Designing a minibinder against a Paenibacillus phospholipase C/D domain-containing protein

The binder covers a mostly helical surface of its target, a phospholipase C/D domain-containing protein from Paenibacillus, shown here as what may be a single domain. Greasy and aromatic side chains line this surface, with charged and polar groups among them. The starting minibinder, 91 residues long, meets it mainly with three strands.

Target sequence: MPWPMVHFAIASELISEPSPELLLGSLAPDSIHVRTNTRTEKAKTHLMAEAGRFATDEELEAFFESNKKLAYSDPKFMQYLCGYIAHIYTDRVWTFDIYPTYEVHPNGRSVYTQDVSKLEFMILRNWDGAREWLNELNVGRAFDLGGLLNLRCISIGERNLSF

Starting binder: MYKAFFALNSGENDSELQEKIKKLSSDDAEASLEEIKSVMREALSNFLSEEVVDEIIEDFEERLEEAGGAVSQIFVMVDGKRFLLMLEEED

Modelled complex:
Amino acid sequence: MPWPMVHFAIASELISEPSPELLLGSLAPDSIHVRTNTRTEKAKTHLMAEAGRFATDEELEAFFESNKKLAYSDPKFMQYLCGYIAHIYTDRVWTFDIYPTYEVHPNGRSVYTQDVSKLEFMILRNWDGAREWLNELNVGRAFDLGGLLNLRCISIGERNLSF
Amino acid sequence: MYKAFFALNSGENDSELQEKIKKLSSDDAEASLEEIKSVMREALSNFLSEEVVDEIIEDFEERLEEAGGAVSQIFVMVDGKRFLLMLEEED
Repeated sequence: MPWPMVHFAIASELISEPSPELLLGSLAPDSIHVRTNTRTEKAKTHLMAEAGRFATDEELEAFFESNKKLAYSDPKFMQYLCGYIAHIYTDRVWTFDIYPTYEVHPNGRSVYTQDVSKLEFMILRNWDGAREWLNELNVGRAFDLGGLLNLRCISIGERNLSF
Repeated sequence: MYKAFFALNSGENDSELQEKIKKLSSDDAEASLEEIKSVMREALSNFLSEEVVDEIIEDFEERLEEAGGAVSQIFVMVDGKRFLLMLEEED
């Protein structure tokens, strides 16, 4: 799976001046939920109908359609929603087009981890807006996407978190 | 020694912590793992319980060890409050 700076780079290619909400939405499916970060919970935040099966283009359009009333009335929510969908699309492309080249090598997972970390720091150091993207995360507004993140946070954290 | 980059929004105005984070995230800065963990604990404690912060730091350390001590990252968001850390070993 790609890491934060790749998601930011994709978001910046979609909109020439990415908003804080676009950038925050592009990370939101991967927000950590300690103790219950299971494949089932990750599938839900990544809009998978079944664990291990990525959403189709039609399913992603349906997800947008179910949220479009708020998206058309709130520009910040529109940006957050677009970032969220872009993350899932990027994960799909990455899993089918990038990761298989590592699976065929003996130490493929270790090599993958090293390559992804180098790419992340290469983007951060060489992409002229990149440090500003990190600062923009400080101010972006987060949204509840039909309870996906709120339900997962409440469910995951109730036994081990003091909310 | 590590090169680290942080982002934090805890919903609180904590200028002292934000300055510490900015300093540690500079191009010239390097930090020990203990210093990075101290900042993680301070940042996450602004919006998470001590028990949850302990679990997050333990998970972070486990993943860093699995990567041979070379690289790790973590992103946490609860109720719109969030913390991001990216770190890479600087030999």

All structures and binding changes here come from computer prediction, not from experiments. Each step alters the working design, the best so far, and is compared with it.

Q: What do V52F in helix 3, M77Q in strand 2 and E90V in a loop do together?

A: Predicted binding is essentially unchanged, so the starting design stays. Binder M77 lies against target L24, A28 and S31, whereas the glutamine pairs backbone to backbone with target C153. The phenylalanine reaches target I154, and the valine gives up a salt bridge to target R125. The binder shifts, and gains and losses may cancel.

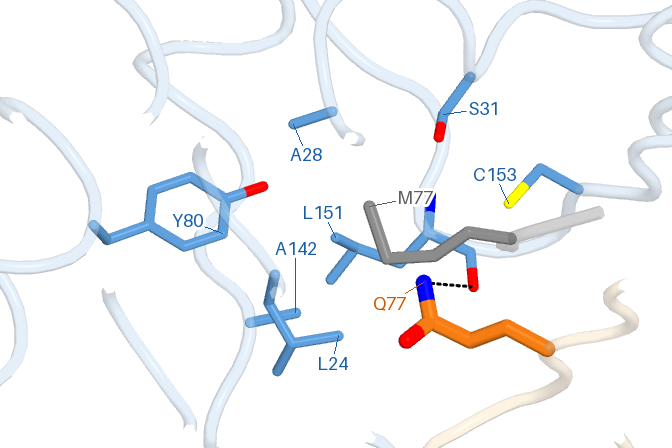
M77Q near target L24, A28, S31 and C153, with the old side chain gray, the new one orange and target residues blue. Throughout, dashed lines are the polar contacts of just the one model drawn; the description keeps to bonds found in a majority of the models.

Q: What about F5Y, which adds a hydroxyl to a ring in strand 1?

A: This substitution is expected to help, and it enters the working design. The phenylalanine rests against target F121, L124 and R131. Tyrosine keeps these neighbours and adds target L134, so the slightly longer side chain probably fills the patch more completely.

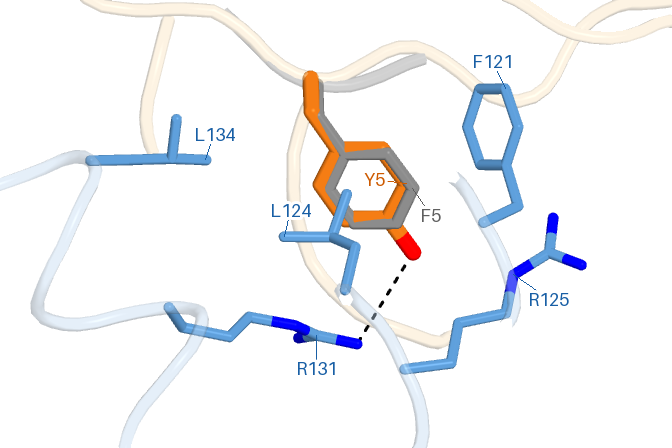
F5Y with target F121, L124, R131 and L134.

Q: How does the binder fare with N9Q in strand 1, Q18M in helix 1 and I56W in helix 3?

A: Predicted binding is weaker, and none is kept. Like the asparagine, the glutamine at 9 hydrogen-bonds to the backbone of target N138. Position 18 loses a faint touch on that residue, and the bulky tryptophan trades target V34 for I154. The binder moves and strand 2 loses contact with target W3 and S31, which may explain the decline.

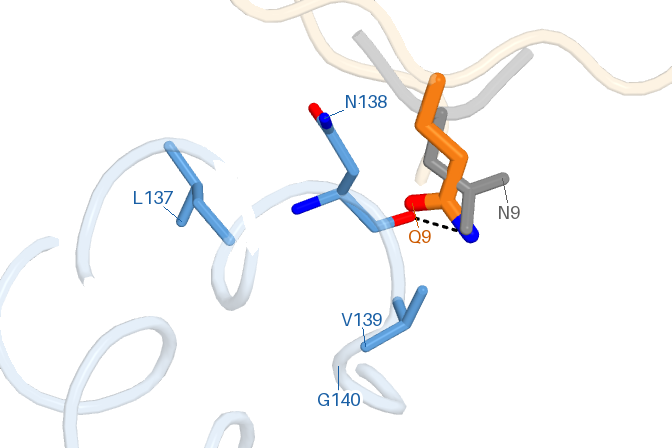
N9Q beside target L137, N138, V139 and G140.

Q: What follows from A7Q in strand 1, D59F in helix 3 and F75H in strand 2?

A: The set is expected to make little difference and is left behind. The glutamine swaps alanine's contact with target L137 for L134 and a hydrogen bond to N135. The new phenylalanine finds target V34 and S155, while the histidine leaves target L27 and S31 to pair with the backbone of I154. In the shifted pose, binder L8 and N9 lose their hydrogen bonds to target N138, perhaps offsetting the gains.

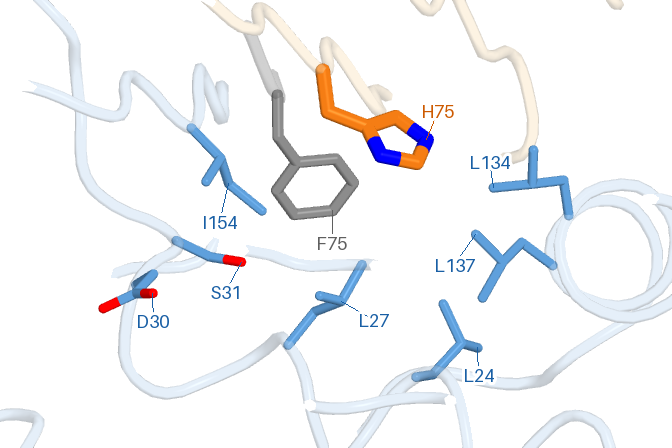
F75H with target L27, S31 and I154.

Q: Does F83I, a smaller, branched side chain in strand 3, matter?

A: Predicted binding is stronger, and I83 is carried forward. Neither side chain makes lasting contact with the target, but the neighbouring binder L84 now meets target F8. The benefit is presumably indirect, perhaps through how the strand sits against the rest of the binder.

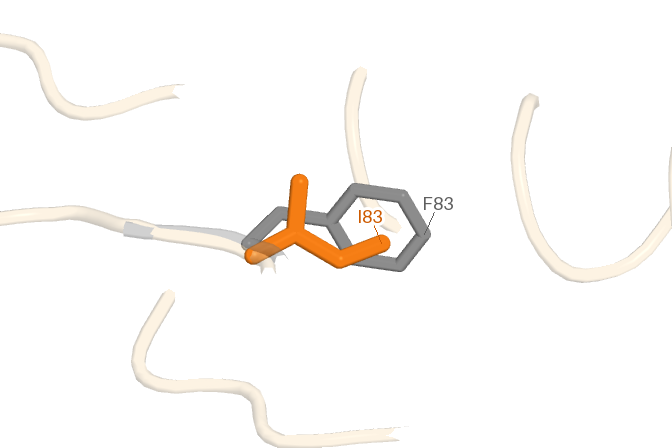
F83I, with no target residue close enough to be drawn.

Q: What happens with L8F in strand 1?

A: Little changes in predicted binding, so the leucine stays. Both residues hydrogen-bond to target N138 through their own backbone, a bond that needs no particular side chain. Binder V78 loses contact with target R152 at no evident cost.

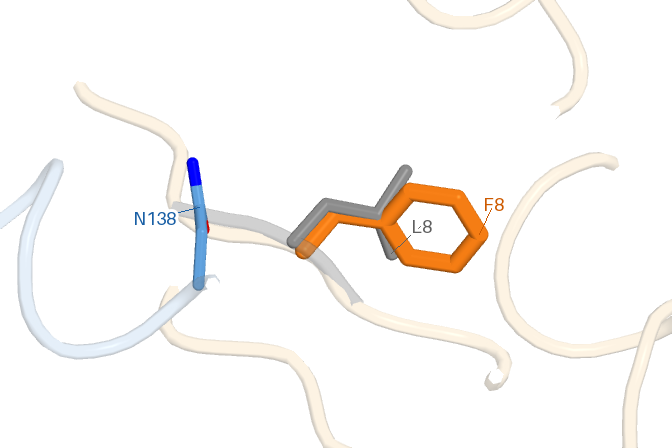
L8F beside target N138.

Q: And L8R, combined with D59E and E62A in helix 3?

A: These are expected to hurt badly and are discarded. The backbone bond at position 8 moves from target N138 to N135. The glutamate at 59 keeps target I156 and adds L161 and a salt bridge to R159, while position 62 has no stable contact either way. The binder shifts, costing N9 its bond to target N138 and A7 its contact with target L137. Displacement of strand 1 is a plausible cause, though step 4 tolerates similar losses.

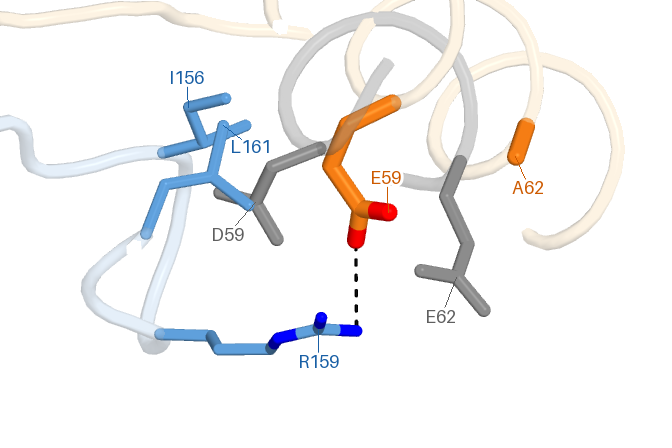
D59E and E62A with target I156, R159 and L161.

Q: What comes of V78D in strand 2, D79N in the following loop and R82I in strand 3?

A: Predicted binding is much weaker, and the working design stands. The aspartate adds a salt bridge to target R152 and a backbone pairing with L151, while the asparagine only grazes the surface. Binder R82 hydrogen-bonds to the backbone of target L137 and G140. Isoleucine lies against target L24 and L137, but its side chain cannot make those bonds. That loss may matter, although the pose also shifts and three substitutions share the result.

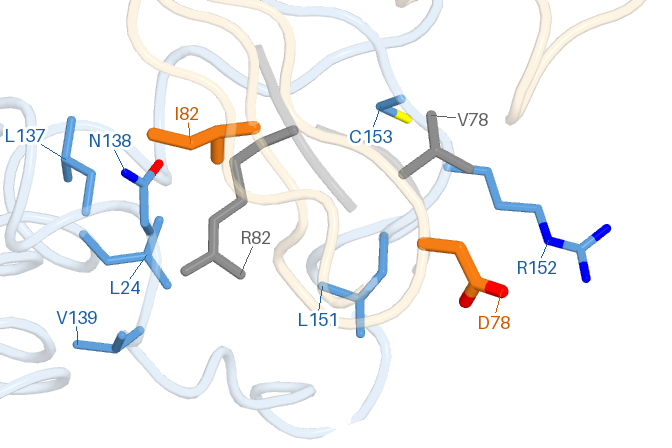
R82I and V78D with target L24, L137, L151 and R152.

Q: How do E55V in helix 3, V78L in strand 2 and M86R in strand 3 turn out?

A: They are expected to hurt greatly and are dropped. The modelled complex is too uncertain for new contacts to be read. Beforehand, binder E55 brushes target V34, R35 and I156, binder V78 meets target R152, and binder M86 nestles against target M5 and F121. A charge in that greasy spot is a reasonable suspect, but it is not tested alone.

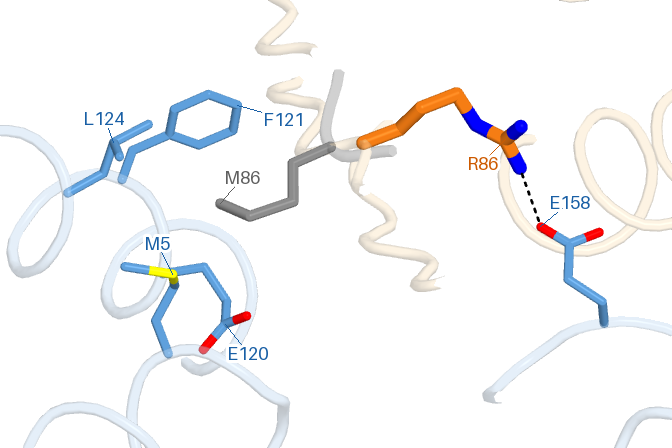
M86R with target M5, E120, F121 and L124.

Q: What does L48Y, in a binder loop, do?

A: Predicted binding is far weaker, so L48 remains. The leucine has no regular partner on the target, and the tyrosine just skims target R152 and C153. Yet the binder shifts, with A7 leaving target L137 and F75 leaving target L27 and S31. The larger ring may disturb the binder's own packing, but its contacts do not explain so large an effect.

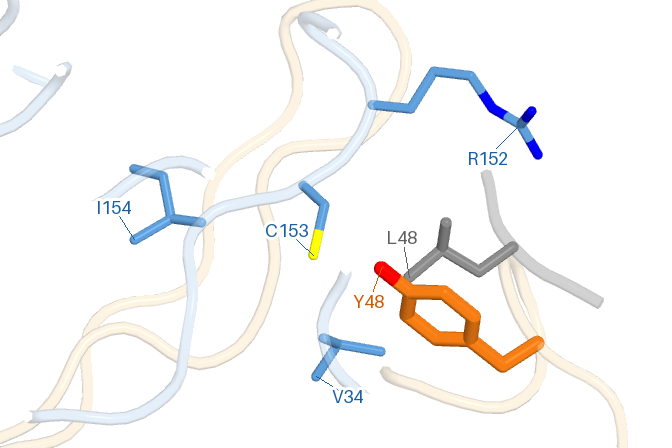
L48Y near target R152, C153 and I154.

Q: What is the effect of A7N in strand 1?

A: It is expected to hurt considerably and is not kept. Alanine fits against target L134 and L137. Asparagine stays on L134 and bonds to its backbone, but loses L137. A short amide may sit poorly between these leucines. Polarity alone is an incomplete explanation, since the longer glutamine is tolerated alongside other substitutions in step 4.

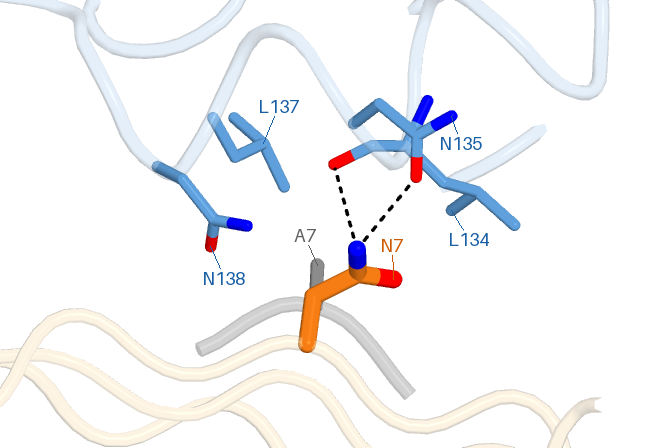
A7N with target L134, N135, L137 and N138.

Q: What if F75M replaces a ring in strand 2 with a flexible chain?

A: Predicted binding holds about level, and F75 stays. The ring lies on target L27 and S31, whereas methionine only grazes S31. As the binder shifts, its S72 picks up target W3 and E120 while its Q73 loses target W3 and P4. Together with step 4, this suggests the ring is replaceable.

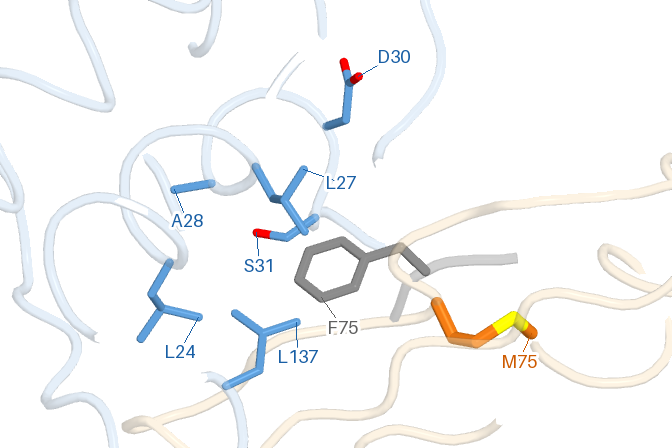
F75M with target L24, L27 and S31.

Q: What happens when L8F returns with V71S in strand 2 and D79E in the loop after it?

A: The combination is expected to help, and all three join the working design. Valine at 71 simply rests on target S117, whereas serine hydrogen-bonds to it and also meets target F121. Binder F8 keeps the backbone bond to target N138, and position 79 loses a faint touch on target R152. The pose adjusts, bringing binder R63 onto target W3 and binder E66 onto target T113. L8F alone is neutral and the serine's bond is an appealing explanation, but the credit cannot be separated.

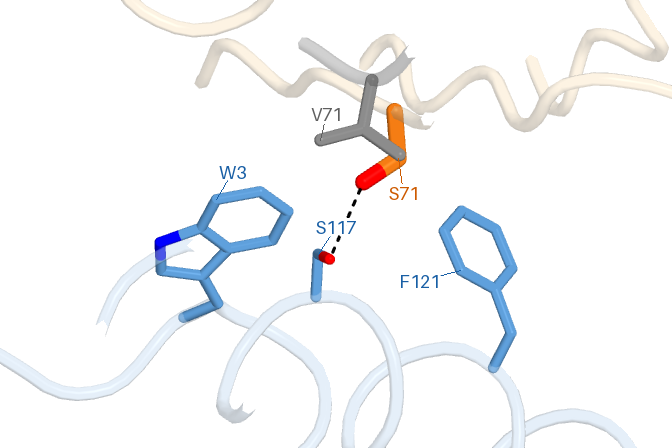
V71S with target W3, S117 and F121.

Q: How does V52M in helix 3 compare?

A: No real change in binding is predicted, and the valine is retained. It touches target L161, while methionine touches target I156 instead. One greasy contact seems to be worth about as much as the other.

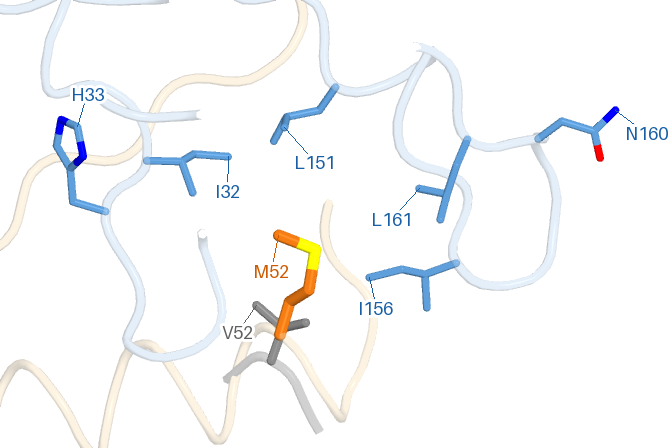
V52M with target I156 and L161.

Q: What about E58K in helix 3, R82D in strand 3 and E90N in a loop?

A: Predicted binding is much weaker, and the set is rejected. Position 58 loses a slight touch on target R35, and position 90 has no lasting contact before or after. Aspartate at 82 still meets target L24 but cannot donate arginine's hydrogen bonds to the backbone of target L137 and G140. The binder also shifts, leaving target W3 and T113. Both sets that remove R82 fare badly, which points to the arginine without isolating it.

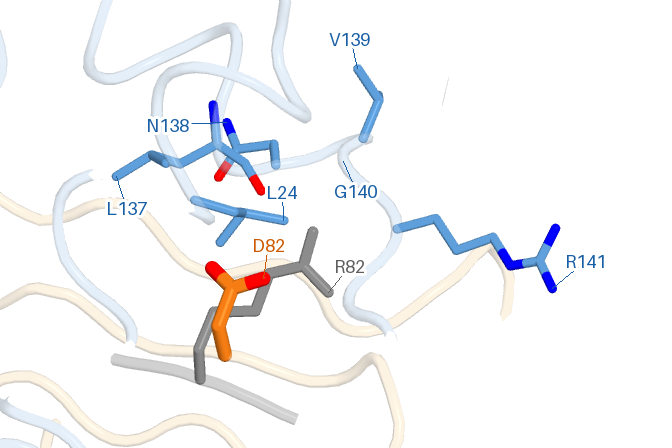
R82D with target L24, L137 and G140.

The best design overall is the one from step 13, carrying F5Y, L8F, V71S, D79E and F83I. Its predicted binding is far stronger than the starting design's, and its interface is modelled with confidence.

Final binder: MYKAYFAFNSGENDSELQEKIKKLSSDDAEASLEEIKSVMREALSNFLSEEVVDEIIEDFEERLEEAGGASSQIFVMVEGKRILLMLEEED

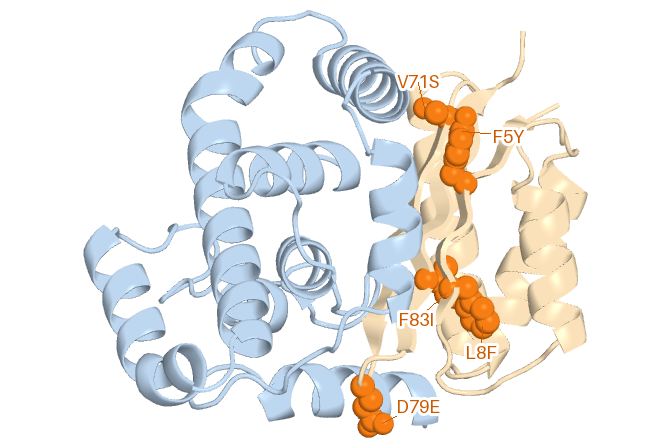
The final complex, with the target pale blue, the binder pale orange and side chains that differ from the start as orange spheres.

For this target, the predictions favor a largely nonpolar strand surface edged with polar contacts. Tyrosine is preferred to phenylalanine at binder position 5, against target F121, L124, R131 and L134. Alanine suits position 7, beside target L137, and binder L84 and M86 cover target P4, M5, F8 and F121. Behind this face, isoleucine is favored over phenylalanine at 83.

Around the edge, the best model has binder F8 and N9 bonding to target N138, binder R82 to the backbone of target L137 and G140, and a small serine at 71 to target S117. Acidic binder residues pair with target arginines: D27 with R131, E88 with R125, D59 and E62 with R35, and E66 with R109. Binder positions 8, 52 and 75 accept some other nonpolar side chains.

The predictions argue most directly against asparagine at binder position 7 and tyrosine at 48. On evidence from combined substitutions only, they also discourage replacing R82 or placing arginine at 8 or 86.